# Fitting a minibinder to an aromatic helix

A phenylalanine sits midway along a helical stretch of our target, the protein with UniProt accession Q8WWC4. Around its flat, oily ring lie other aromatic side chains and several positive charges.

The target sequence: STEEKPQQHQKTKMIVLGFSNPINWVRTRIKAFLIWAYFDKEFSITEFSEGAKQAFAHVSKLLSQCKFDLLEELVAKEVLHALKEKVTSLPDNHKNALAANIDEIVFTSTGDISIYYDEKGRKFVNILMCFWYLTSANIPSETLRGASVFQVKLGNQNVETKQLLSASYEFQREFTQGVKPDWTIARIEHSKLLE

The starting minibinder, 101 residues long: TEEWSWKGFEYYKQGELDKALEIMKELVKKYPDHVEALALMGMLYLEKGDPRKAIEVLETAISMAPEHVYIYKLLGETLQELGKHEEAEKYRQKAERLRNE

Predicted starting complex, target first:
Amino acid sequence: STEEKPQQHQKTKMIVLGFSNPINWVRTRIKAFLIWAYFDKEFSITEFSEGAKQAFAHVSKLLSQCKFDLLEELVAKEVLHALKEKVTSLPDNHKNALAANIDEIVFTSTGDISIYYDEKGRKFVNILMCFWYLTSANIPSETLRGASVFQVKLGNQNVETKQLLSASYEFQREFTQGVKPDWTIARIEHSKLLE
Amino acid sequence: TEEWSWKGFEYYKQGELDKALEIMKELVKKYPDHVEALALMGMLYLEKGDPRKAIEVLETAISMAPEHVYIYKLLGETLQELGKHEEAEKYRQKAERLRNE
């Protein structure tokens, strides 16, 4: 009687802890406020987050299709170079699981925001975005290893099973005076698919 | 006032929360209606783990800028973490009304 309760509480607790840490929320808001105050009076973390969600859906689809030349202006060159071999060597079902449909992104969160100057005095902001999305791609259960992924089963649609996957994209923008203000993806992680 | 805000920001980046807070306190002492400094003070108290002081300072901030949606949201989240769900709902409803205006 005790073993089902602890396992269910652990899964529920992990979901709650991943989405409702108010201290991380406060720190994110402080840093978003500082970007607005000192770097860009038109910056809005809400508008950024919506754009980042769109970028994630677009980039993840291009990655799944191995269309790396279309990513050259969106993803940092060293990141894209490192990803080409990893993505190309994935089984087709794993490649398909990389793609996130915009309508199936069920949760988006802002992780760490970094505001810093490099040795040359260039001003940078990095914003880590985390996305959780549903996929129908057939990923073997042993690849998922359990604890960080939740299986979602649709009720009376017994023929459709979807898995919940997550990805982390780190966006970077240089705010140095005179530099074109573009966001570039400086890091891409897809849990369990791209290690 | 901007020089003092920047100095507080640099201390915050270094993890020197007490020094950042001290600078914000001096700024508010000279400019009691500096809502941004009050909001930063509230957020610094939250990061230090002192939600009672955070609530006190944030309530001062909304008395001076009652249209500031972000502060109401922060108050609501803080009160919810303290288990004061009815008070948290009051501030969340206020933030929602202001957002729709």

Every structure and effect on binding here comes from computation, not experiment. Each design is made from the best design so far, and all edits are in the binder.

## The binder's helices

Do Met24 to Phe and Thr78 to Met make the binder bind better?

Prediction: No, binding stays about as poor. These edits add nonpolar bulk to helices 2 and 5, but neither this design nor the start has a reliable position on the target.

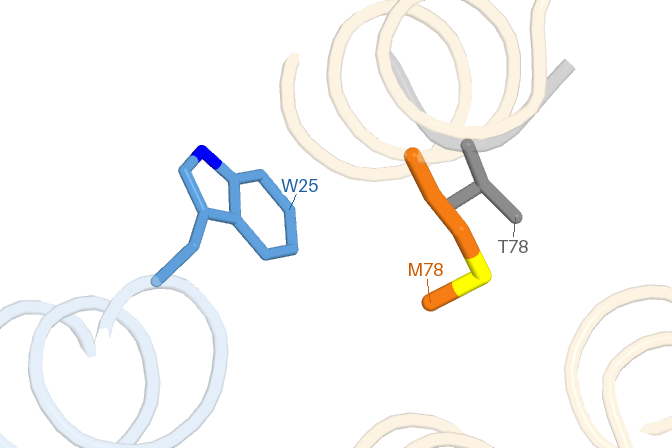
Thr78 to Met near target Trp25, with the old side chain gray, the new one orange and target residues blue. Dashes in these pictures mark polar contacts in a single prediction; the description keeps to bonds found in a majority of the models.

Can a design with Tyr70 to Phe and Thr78 to Met out-bind the start?

Prediction: No, it ties. Helix 5 gives up hydroxyl groups at both positions, and its placement remains uncertain.

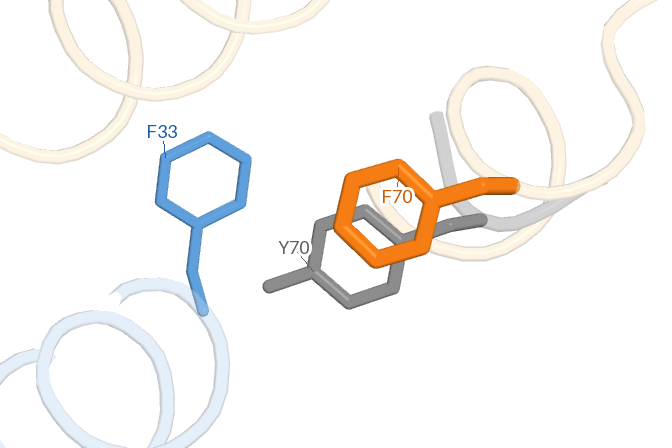
Tyr70 to Phe, with target Phe33.

True or false: Ser5 to Ala, Gly8 to Ala and Tyr70 to Trp strengthen binding?

Prediction: False; binding is essentially unchanged. Alanine generally favors helices and tryptophan offers a broader ring, yet no convincing complex emerges.

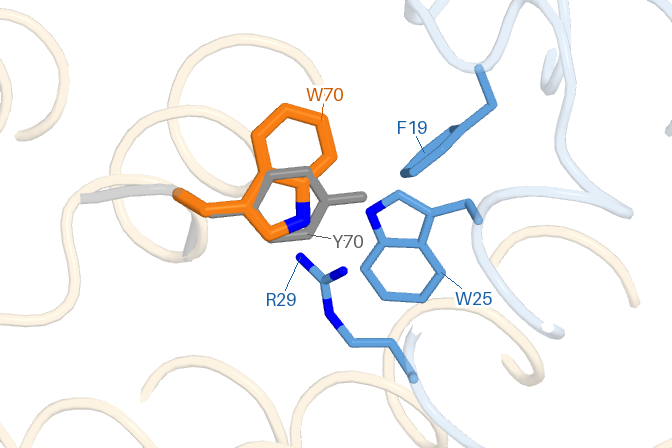
Tyr70 to Trp, with target Phe19, Trp25 and Arg29.

Is binding increased, decreased or unchanged by Ser5 to Ala with Tyr70 to Phe?

Prediction: Unchanged. Making helices 1 and 5 less polar still leaves no dependable contacts to interpret.

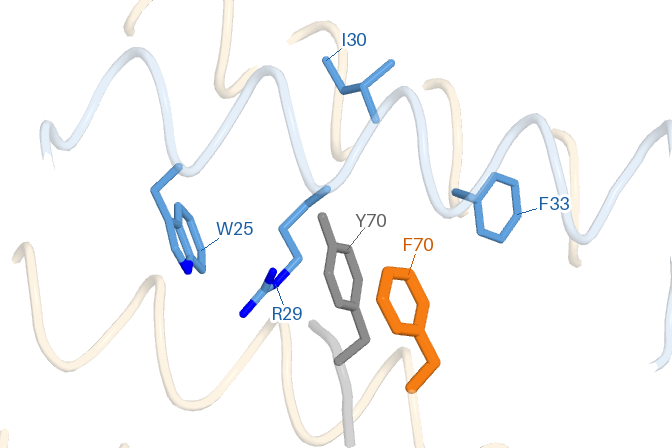
Tyr70 to Phe, with target Trp25, Arg29, Ile30 and Phe33.

## Along helix 3

How does Met43 to Asp with Glu47 to Tyr stack up against the start?

Prediction: Roughly level. Moving a negative charge one turn along helix 3 and adding a ring does not settle the binder. The start remains the best design so far.

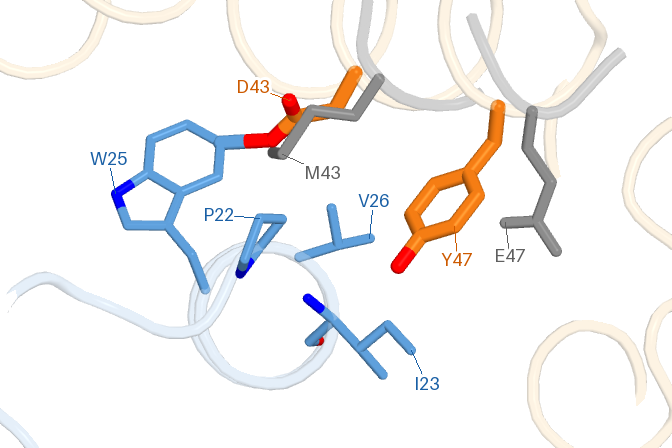
Met43 to Asp and Glu47 to Tyr, with target Pro22, Ile23, Trp25 and Val26.

Do Gly8 to Ala, Val35 to Leu and Met43 to Leu improve binding?

Prediction: Yes, binding goes up. The binder now takes a defined position, with its Leu43 against target Arg29, Ile30 and Phe33. Leucine suits these nonpolar surfaces, including arginine's hydrocarbon stem.

Binder Ala8 and Leu35 make no lasting target contact, but both favor helices more than the residues they replace and may steady the fold. The credit cannot be divided, and all three edits carry forward.

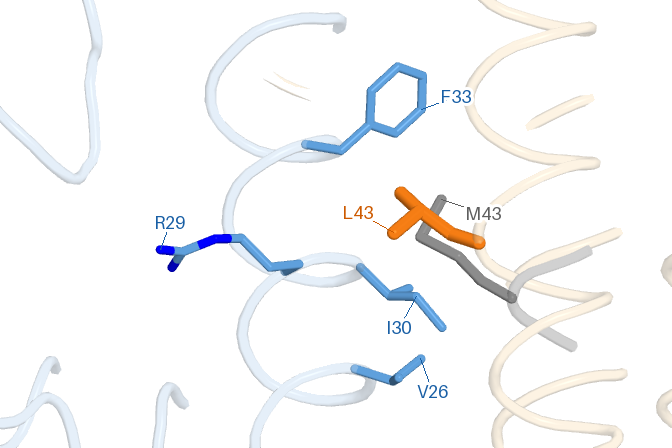
Met43 to Leu, with target Val26, Arg29, Ile30 and Phe33.

## Around target Phe33

Can Tyr70 to Phe, on its own, beat the best design so far?

Prediction: No, it falls short. Binder Tyr70 rests against target Phe33 and Trp36, and without its hydroxyl the binder's placement becomes uncertain. The contacts do not explain why, since the ring is retained.

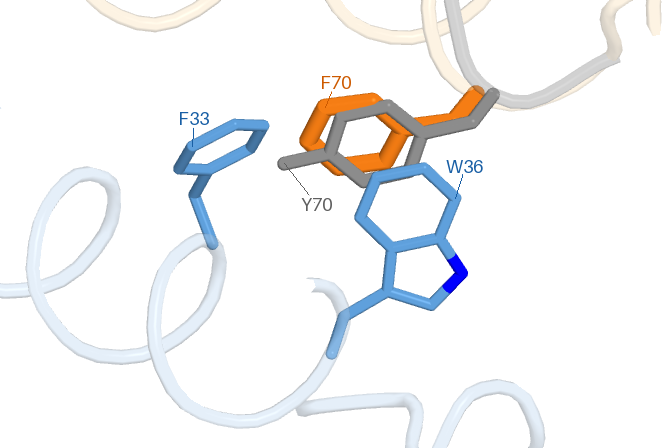
Tyr70 to Phe, with target Phe33 and Trp36.

True or false: pairing Ala39 to Val with Tyr70 to Phe strengthens binding?

Prediction: False; binding gets much weaker. Binder Ala39, in helix 3, and Tyr70 both touch target Phe33. Changing them together may disturb the fit around that ring, though the new complex is too uncertain to tell. Neither edit is kept.

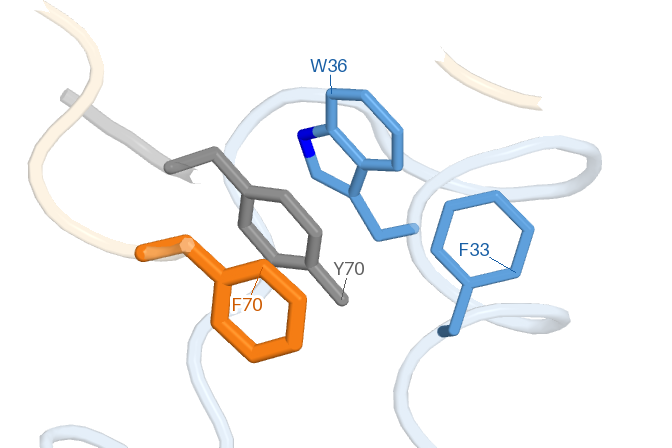
Tyr70 to Phe, shown with target Phe33 and Trp36.

Do Ala39 to Val and Leu74 to Gln leave binding increased, decreased or unchanged?

Prediction: Increased, by a wide margin. Binder Val39 keeps alanine's contact with target Phe33 and may fill the space more snugly. In helix 5, Leu74 has no consistent target contact, while its polar replacement just grazes target Arg29.

Valine also appears in the previous, losing design, so its extra bulk is no guarantee of a gain. Both edits carry forward.

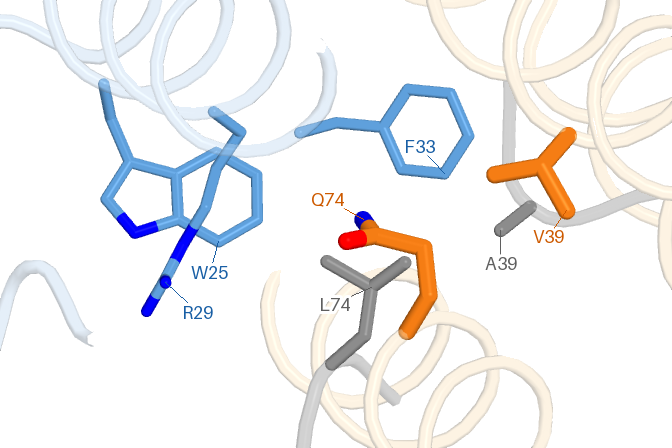
Ala39 to Val and Leu74 to Gln, with target Trp25, Arg29 and Phe33.

## Helix 1 and the wider binding face

How does a design with Trp6 to Met, Phe9 to Ile, Tyr12 to Asp and His68 to Ala compare with the best design so far?

Prediction: Far behind it. Before the edits, binder Trp6 lies against target Leu34, Tyr38, Phe39 and Ile115, and binder Phe9 meets target Lys31, Leu34 and Ile115. The binder's Tyr12 covers target Ile30, and its loop residue His68 touches target Trp36.

Afterward, the binder has no clear seat. Stripping away these rings and putting a charge beside Ile30 probably undoes a broad hydrophobic patch, though no single edit can be blamed.

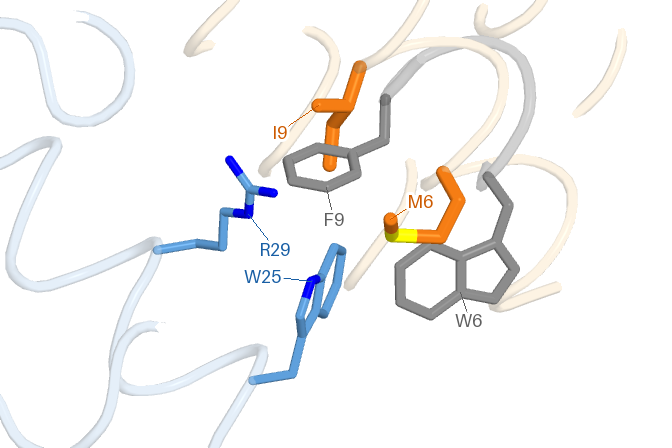
Trp6 to Met and Phe9 to Ile, with target Trp25 and Arg29.

Do Tyr11 to Lys, Glu16 to Asp, Met24 to Phe, Tyr70 to Phe and Thr78 to Met make the binder bind better?

Prediction: Yes, binding goes up greatly. Binder positions 11, 16 and 24 have no persistent target contact before or after. Phe70 meets target Phe33 and Trp36 as tyrosine does, and Met78 adds a faint touch on target Trp25.

Elsewhere, binder His34 gains a hydrogen bond to target Tyr38, while binder Glu36 and Gln74 settle against target Ala37 and Phe33, respectively. Binder Leu43 leaves Phe33, and His68 leaves Trp36. This suggests that the whole binder sits a little differently.

All five edits carry forward. They include Tyr70 to Phe, which loses when made alone, so either its effect depends on context or the other edits outweigh it.

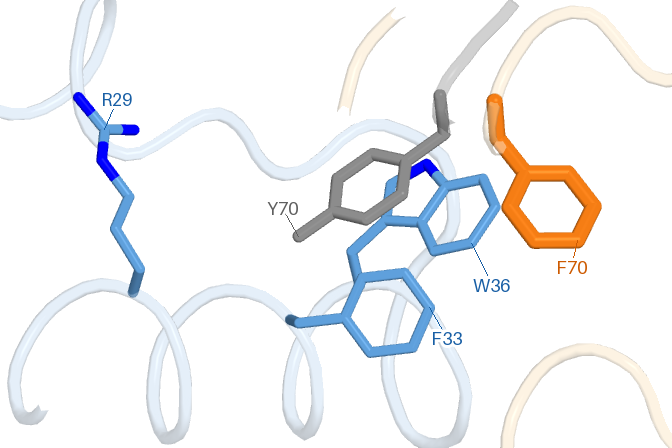
Tyr70 to Phe, with target Arg29, Phe33 and Trp36.

Can the Phe9 to Leu design out-bind the best design so far?

Prediction: No, it falls far short. Binder Phe9 spans the target's helix, at Lys31 and Leu34, and its strand, at Ile115. With leucine, the binder can no longer be placed reliably. Being hydrophobic is apparently not enough here, and the ring's reach and flat shape probably matter.

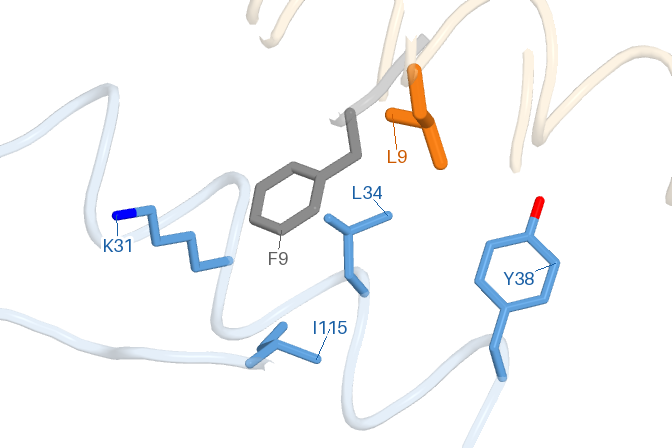
Phe9 to Leu, with target Lys31, Leu34, Tyr38 and Ile115.

## Polar side chains at the interface

True or false: His34 to Ile strengthens binding?

Prediction: False; binding weakens sharply. His34, in a binder loop, leans on target Tyr38 and hydrogen-bonds to it. Isoleucine's side chain cannot form that bond and finds no steady partner on the target.

Binder Glu2 and Trp6 also lose Tyr38, and Trp6 trades target Leu34 for Tyr117. The histidine may therefore help hold helix 1 in place on the target.

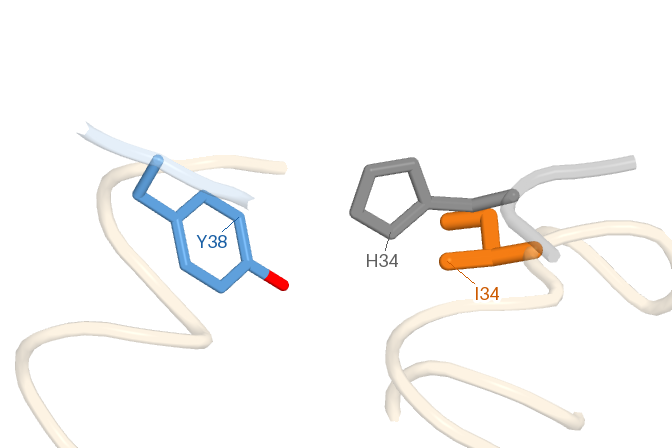
His34 to Ile, with target Tyr38.

Is binding increased, decreased or unchanged by Asp16 to Glu with Gln74 to Leu?

Prediction: Decreased, and heavily. Both edits restore starting residues. Binder position 16, in a loop, still has no regular target contact, while Leu74 lies against target Arg29 instead of glutamine's partner, Phe33.

Binder His34 loses its hydrogen bond to target Tyr38, and binder Glu36 loses target Ala37. Position 74 is the likelier cause because it touches the target, but this pair does not isolate it.

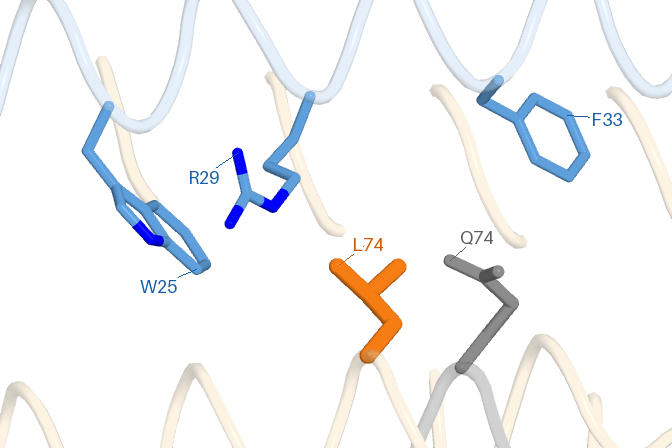
Gln74 to Leu, with target Trp25, Arg29 and Phe33.

## The whole interface

The best design overall is the one that adds Lys11, Asp16, Phe24, Phe70 and Met78 to the earlier Ala8, Leu35, Leu43, Val39 and Gln74. It is predicted to bind far better than the start, with a confidently modelled interface.

Its sequence: TEEWSWKAFEKYKQGDLDKALEIFKELVKKYPDHLEALVLMGLLYLEKGDPRKAIEVLETAISMAPEHVFIYKQLGEMLQELGKHEEAEKYRQKAERLRNE

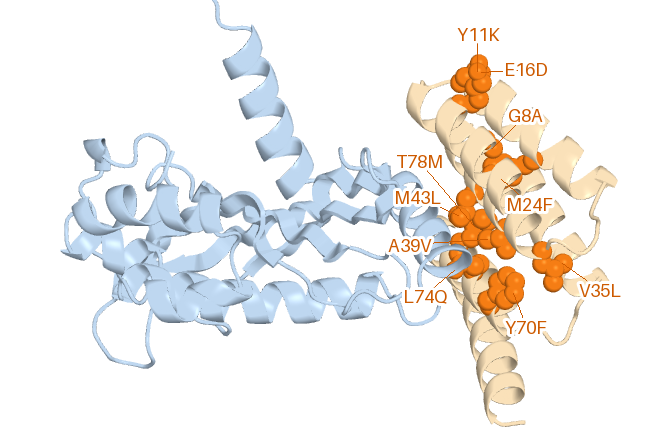
The final complex, with the target pale blue, the binder pale orange and side chains that differ from the start as orange spheres.

What does this target want? The predictions favor aromatic rings on binder helix 1: Trp6 and Phe9 over target Leu34 and Ile115, and Tyr12 on target Ile30. From helix 3, aliphatic Val39, Leu40, Leu43 and Leu46 follow the target helix between Val26 and Leu34. Binder Phe70 and Gln74 help surround target Phe33.

Polar partners complete the modelled fit. Binder Ser5 and His34 hydrogen-bond to target Tyr38, while binder Glu36, Glu47 and Glu77 form salt bridges with target Lys41, Arg27 and Arg29, respectively, though no design tests those bridges separately.

The predictions argue against shrinking the helix 1 rings, especially Phe9, and against assuming that oilier is better. They favor keeping a hydrogen-bonding side chain at binder position 34 and, less certainly, glutamine over leucine at position 74.